Side-chain changes in a minibinder designed against DicA

The starting design was a 94-residue helical minibinder that rested its second and third helices against the C-terminal region of the transcriptional repressor DicA from Pseudomonadota. All structures and binding effects described here were computed, and only experiments could confirm them.

Target sequence: MIESRRADVIGRRIKELREERKLTQPQMGKLFSFSVSRLSQYEWGDFTPPFDLLMHFAEFFKVNHAWIMGVPNAPKYLPPAQEVIEKFETLSPIVEARAYALGICLTQETRRKAVGFLIDNFPDILKTYEDNLDVIDSAVIVSGDRP

Starting binder sequence: SSKEFKKIIKEVKKFNKDARKFLDEVKEDEDADVEEVDEALDNAMEEIMDSMQVLFKLRQEKRDSLSEEELKEIKELFNEIKEFLVEIAEIEAQ

In silico complex, binder last:
Amino acid sequence: MIESRRADVIGRRIKELREERKLTQPQMGKLFSFSVSRLSQYEWGDFTPPFDLLMHFAEFFKVNHAWIMGVPNAPKYLPPAQEVIEKFETLSPIVEARAYALGICLTQETRRKAVGFLIDNFPDILKTYEDNLDVIDSAVIVSGDRP
Amino acid sequence: SSKEFKKIIKEVKKFNKDARKFLDEVKEDEDADVEEVDEALDNAMEEIMDSMQVLFKLRQEKRDSLSEEELKEIKELFNEIKEFLVEIAEIEAQ
């Protein structure tokens, strides 16, 4: 199966970003200081935009630099760091269990604050979390009561 | 316990003593305004965080070499830290 040219992929992704923001071609050209004709050529894949322009698009639209450059299999958005996501998912039930043991009722917001406190301040806590229940308890206590 | 352990624990005890001092000052000064209370609580929290970081690092780095008595001493210092955090929470709730 023949893959699309990289210029065609880039053009489609630029058009997608423009239409998501409900921008016309003249509006987008004004934002980035190029003509409607040039933008149309980029979107159709007639020309590949310069690297610095693609980086400006990525920064403005908040998308993965590799994705807008047409890199195969690159995700559109940089996901949150997978390590951070995994830590949140693993720590959340542990934090809830400690809150229950302490008699502290957590909202969704204060639970996220407690987990964030642990991630921000105690790297590697999950390696030996059973030895560090007192650190986890401290995060529970501090999170619900501090603005 | 080793001289290194005792030196580290002495440092932690100093942090906890300073945190206790800040919290007692807040409780004793009924005329303190919001800014004075917030500053004292921030100072106490800074000492508490220093204490926690040193204890966490000690336990993580020395896990296999700490005696049962040394581990118990670390836990007692963490209990003290948790008491400080409860006091801060109670002050902030008023």
């Amino acid at each position: 199966m023949i893959e699309s040219r990289r210029a065609d992929v880039i053009g489609r992704r630029i058009k997608e970003l423009r239409e998501e923001r409900k921008l016309t071609q003249p509006q987008m050209g004004k934002l980035f200081s190029f003509s409607v004709s040039r933008l149309s050529q980029y979107e159709w894949g007639d020309f590949t935009p310069p690297f610095d322009l693609l980086m400006h698009f990525a920064e403005f639209f908040k998308v993965n630099h590799a994705w807008i450059m047409g890199v195969p299999n690159a995700p559109k958005y940089l996901p949150p760091a997978q390590e951070v996501i995994e830590k949140f998912e693993t720590l959340s039930p542990i934090v809830e269990a400690r809150a229950y043991a302490l008699g502290i009722c957590l909202t969704q917001e204060t639970r996220r604050k407690a987990v964030g406190f642990l991630i921000d301040n105690f790297p590697d806590i999950l390696k030996t979390y059973e030895d560090n229940l007192d650190v986890i308890d401290s995060a529970v206590i501090v999170s619900g009561d501090r603005p | 316990s080793s001289k290194e352990f005792k030196k580290i624990i002495k440092e932690v005890k100093k942090f906890n003593k300073d945190a206790r001092k800040f919290l007692d000052e807040v409780k004793e000064d009924e005329d303190a305004d919001v800014e004075e209370v917030d500053e004292a609580l921030d100072n106490a929290m800074e000492e508490i965080m220093d204490s926690m970081q040193v204890l966490f690092k000690l336990r993580q780095e020395k896990r296999d070499s700490l005696s049962e008595e040394e581990l118990k001493e670390i836990k007692e210092l963490f209990n003290e830290i948790k008491e400080f955090l409860v006091e801060i929470a109670e002050i902030e709730a008023q």

On binder helix 2, M49, M52, Q53 and F56 gathered around the target's F122, with F56 also reaching I125 and N132. Further along, the binder's R59 and R63 formed salt bridges with D134 and D131, respectively, and Q60 hydrogen-bonded to T128 and the D124 backbone. Helix 3 followed a target helix: F78 lay against D134 and V135, K82 paired with D137, and L85 covered S138, I141 and V142. Every change below was made in the binder and compared with the running best, initially this design.

1. F56Y+F78V greatly reduced predicted binding. On helix 2, Y56 kept the phenylalanine's contacts, reached the target's V135 and hydrogen-bonded to the backbone of D124 and I125. On helix 3, the smaller V78 lost V135, while the binder's M49, M52 and K82 also shed contacts. The new hydrogen bonds may have come at the expense of packing, but neither change was isolated.

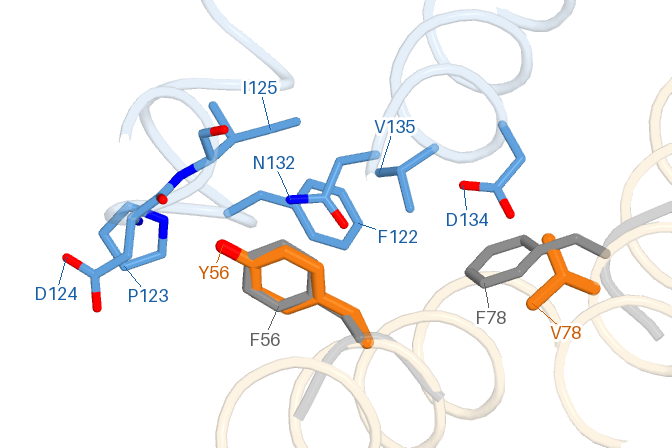
F56Y+F78V near target F122, I125, D134 and V135, with old side chains in gray, new ones in orange and target residues in blue. Here and below, any dashes link polar atoms that lie close in one sampled model; the description keeps to bonds found in a majority of the models.

2. With E11K, predicted binding was essentially unchanged. This helix 1 position made no lasting contact with the target as either glutamate or lysine, which probably explains why reversing its charge mattered so little.

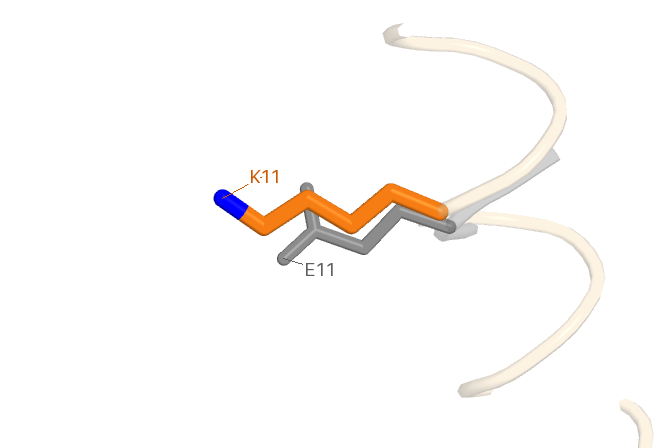
E11K, with no target residue close enough to be drawn.

3. The predicted effect of L85F+A89S, both on helix 3, was strongly negative, and the binder could no longer be placed reliably. L85 had fitted against the target's S138, I141 and V142, whereas A89 had no regular partner. A rigid ring may have been too bulky for the leucine's site, although the serine could have contributed.

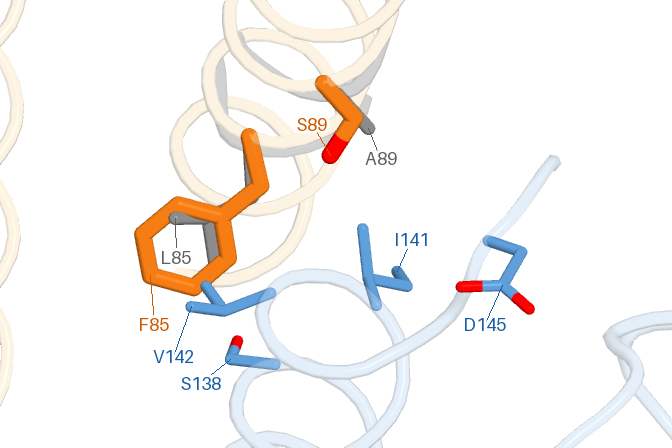
L85F+A89S beside target S138, I141, V142 and D145.

4. E92K was predicted to diminish binding. Neither side chain, near the end of helix 3, engaged the target consistently, and the binder's Q60 even gained a hydrogen bond to N132. The contacts did not explain the decline.

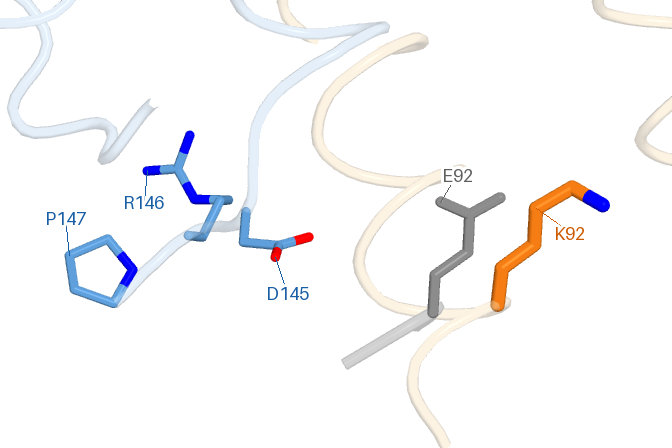
E92K near target D145, R146 and P147.

5. The modelled interface deteriorated sharply with F78K, leaving the binding arrangement uncertain. F78 had rested on the target's D134 and V135. Lysine might seem a natural partner for the aspartate, but a long, charged chain apparently could not stand in for the ring here.

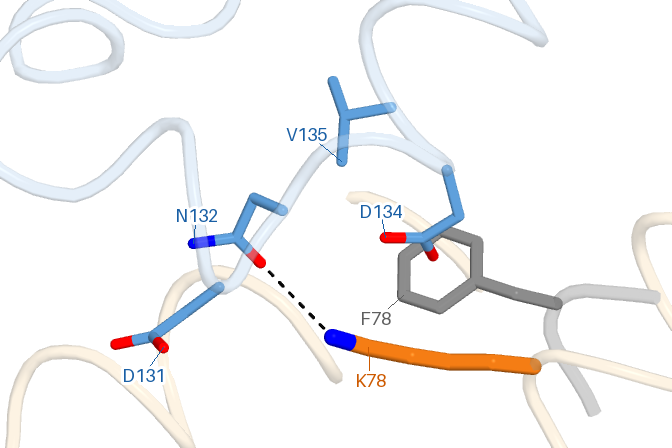
F78K with target D131, N132, D134 and V135.

6. F56L+L85Q lowered predicted binding substantially, and no dependable pose emerged. The pair removed the ring that met the target's F122, I125 and N132, and introduced a polar amide where leucine had covered I141 and V142. Either change could have weakened the nonpolar packing.

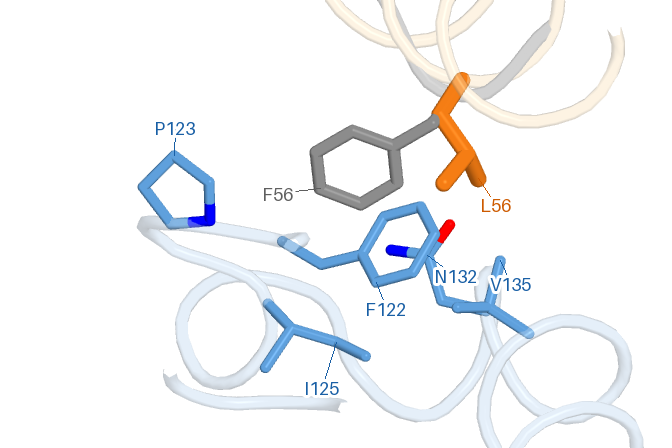
F56L near target F122, I125 and N132, with the variant laid onto the earlier design's pose.

7. For Q53Y+K82V, the predicted effect was severely negative, with no trustworthy placement on the target. Q53 on helix 2 had hydrogen-bonded to the N121 backbone and leaned on F122, while K82 on helix 3 had paired with D137 and touched I141. Both changes replaced flexible polar chains with more hydrophobic ones, and their effects could not be separated.

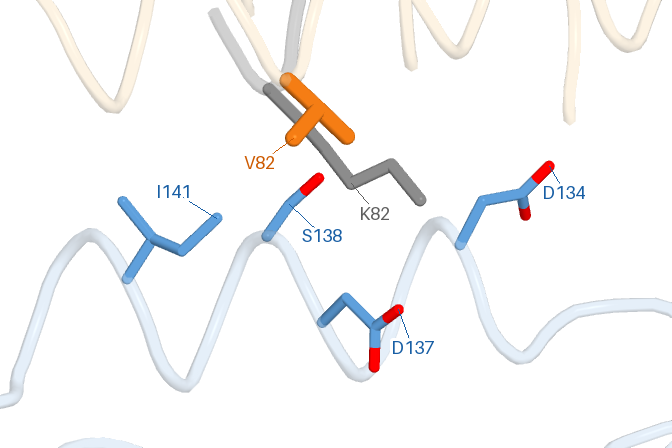
K82V beside target D134, D137, S138 and I141.

8. F78N+I88T left predicted binding about level, and the starting design remained the running best. N78 kept the target's D134 but lost V135, and position 88, also on helix 3, stayed out of the interface. The binder's K75 formed a salt bridge with D134, while R59 left D134 and N132 to pair with D131. This rearrangement may have compensated for the missing ring, which was evidently not indispensable.

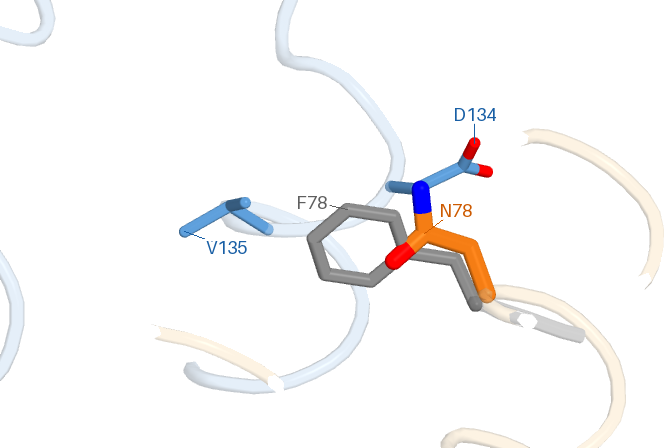
F78N next to target D134 and V135.

9. Predicted binding fell steeply with M49W+R59N, both on helix 2, and the complex could not be modelled with confidence. M49 had lain against the target's F117, N121 and F122, where tryptophan may have been too large. R59 had bonded to D131, N132 and D134, a network that short, neutral asparagine was unlikely to maintain.

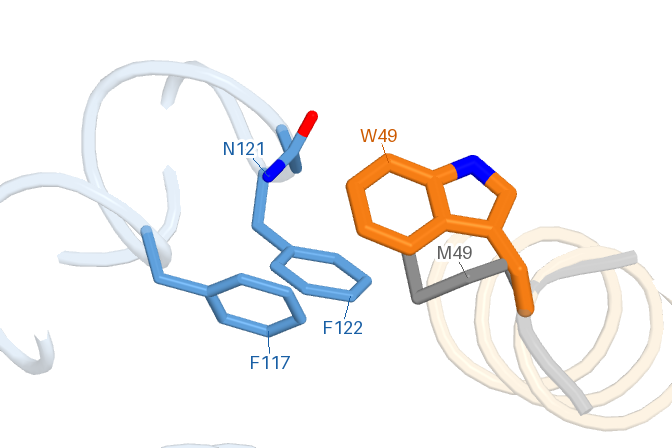
M49W among target F117, N121 and F122.

10. L85N made the modelled interface deteriorate. The asparagine still touched the target's I141 and V142 and added a hydrogen bond to S138, but the binder's K82 lost its salt bridge with D137. Together with the phenylalanine and glutamine variants, this suggested that the site suited a medium-sized aliphatic chain better than a ring or an amide.

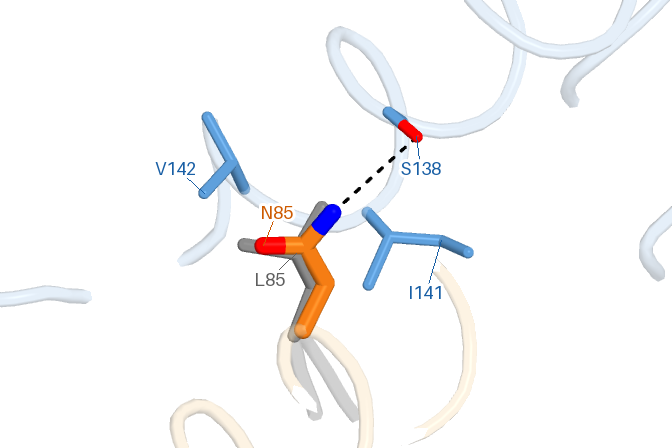
L85N against target S138, I141 and V142.

11. M52F alone was predicted to diminish binding drastically, and it left the binder without a well-defined position. This helix 2 methionine had fitted against the target's F122 and S138. Since phenylalanine is also hydrophobic, the likely difficulty was shape, as a flexible chain can follow a cleft that a flat ring cannot.

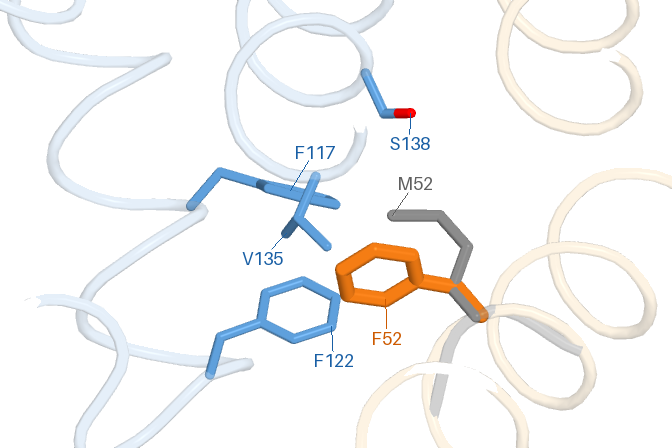
M52F near target F117, F122, V135 and S138, with the variant laid onto the earlier design's pose.

12. A89K was predicted to boost binding and became the running best. Alanine had made no persistent contact, but lysine reached from helix 3 to hydrogen-bond with the backbone of the target's V142 and G144. These residues lie where a target helix ends, and the exposed carbonyl oxygens of such a site probably suited a positively charged donor.

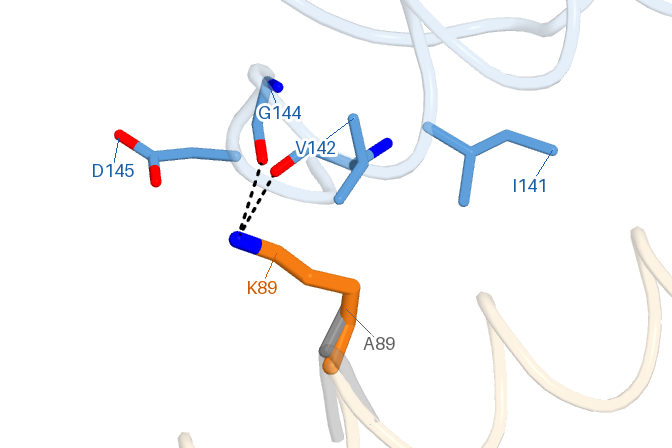
A89K beside target I141, V142, G144 and D145.

13. Q53D+K89E had a large negative predicted effect. D53 lost the hydrogen bond to the target's N121 backbone and only grazed F122. E89 gave up the bonds to V142 and G144 and lay against the like-charged D145. Carboxylates cannot donate hydrogen bonds to backbone carbonyls, so both changes plausibly contributed, and K89 was retained.

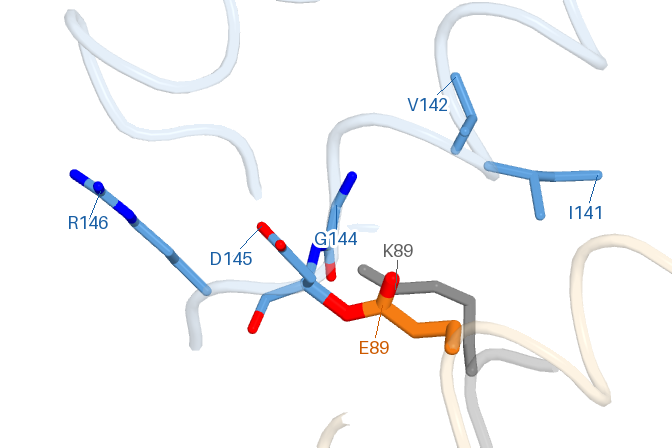
K89E near target V142, G144, D145 and R146.

14. Under F56R+K82R the modelled interface deteriorated severely, and no convincing arrangement was found. R82 preserved the charge that had paired with the target's D137, whereas R56 put a charge where a ring had met F122 and I125. The latter seemed the likelier cause, although position 56 was never changed alone.

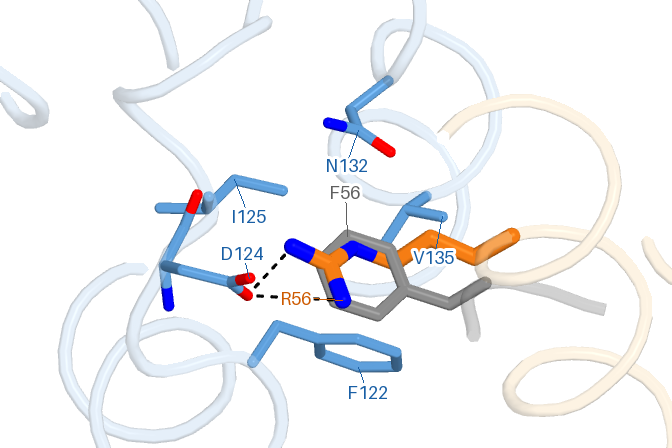
F56R among target F122, D124, I125, N132 and V135.

15. F78W made no appreciable difference to predicted binding and was not adopted on its own. Tryptophan kept the contacts with the target's D134 and V135 and added hydrogen bonds to S138 and the D134 backbone, while the binder's M52 moved from V135 to F117. The extra bonds brought no evident net gain.

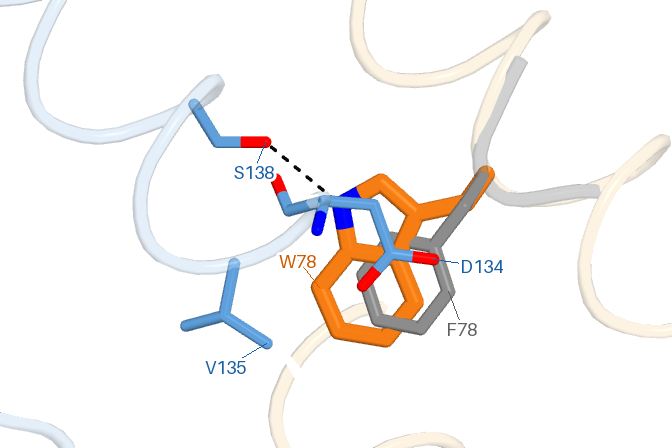
F78W with target D134, V135 and S138.

16. Predicted binding was improved by F78W+K82N, which became the running best with K89 still in place. W78 made the same hydrogen bonds as in the previous variant and now also reached the target's F122. N82 gave up the D137 salt bridge, kept I141, and hydrogen-bonded to S138 and the D134 backbone. Since tryptophan alone had been neutral, K82N made the difference in this setting, perhaps by letting the helices sit closer. Whether it would help without W78 was not tested.

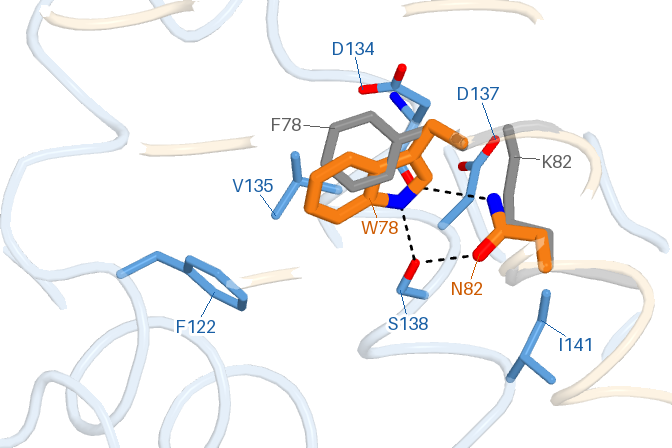
F78W+K82N near target F122, D134, V135, D137, S138 and I141, with the old binder laid onto the new pose.

17. M45R+I81Q reduced predicted binding by a wide margin. M45 on helix 2 and I81 on helix 3 had only brushed the target's V142 and S138, respectively, and neither replacement held a contact. The binder's M52 also lost F117, Q60 lost N132 and L85 lost S138. The original hydrophobic residues may have supported the binder's own helices, and through them the interface.

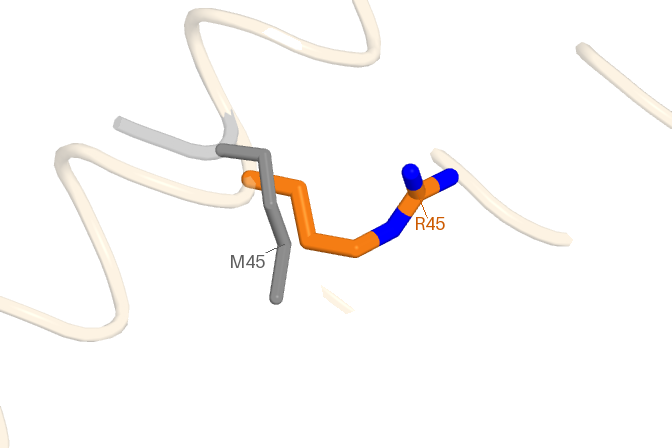
M45R, with the old binder laid onto the new pose and no target residue close enough to be drawn.

The best design overall was variant 16, which carried F78W+K82N+A89K. Its interface was modelled with confidence, and its predicted binding was much better than that of the starting design.

Final binder sequence: SSKEFKKIIKEVKKFNKDARKFLDEVKEDEDADVEEVDEALDNAMEEIMDSMQVLFKLRQEKRDSLSEEELKEIKELWNEINEFLVEIKEIEAQ

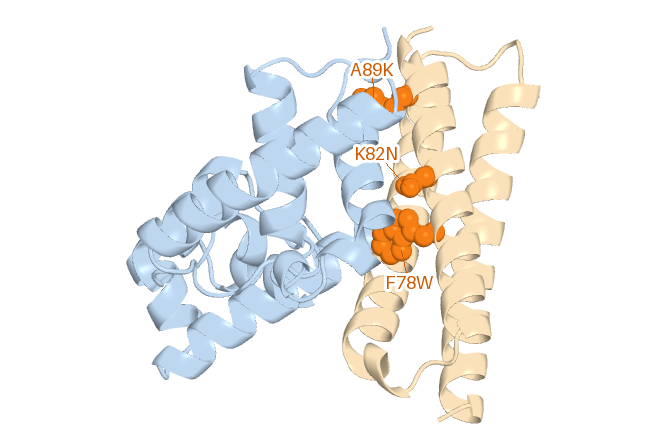
The final complex, with the target in pale blue, the binder in pale orange and side chains that differ from the start as orange spheres.

Against this target, the predictions favored a hydrophobic center with polar contacts around it. On binder helix 2, this meant flexible methionines at 49 and 52 against the target's F117 and F122, and phenylalanine at 56 against F122 and I125. Q53, R59, Q60 and R63 supplied polar contacts, with the arginines facing D134 and D131. On helix 3, the predictions favored tryptophan at 78 together with a short amide at 82, both bonding to S138 and the D134 backbone. They also favored leucine at 85 over I141 and V142, and lysine at 89 reaching the backbone at the end of the target helix.

The single changes to avoid were a ring at 52, lysine at 78 or 92, and asparagine at 85. Combined changes also argued, less conclusively, against extra bulk at 49 or 85, replacing F56, acidic residues at 53 or 89, and polar residues at 45 or 81. Added hydrogen bonds did not by themselves ensure better predicted binding, and seemed to help only where the surrounding packing was preserved.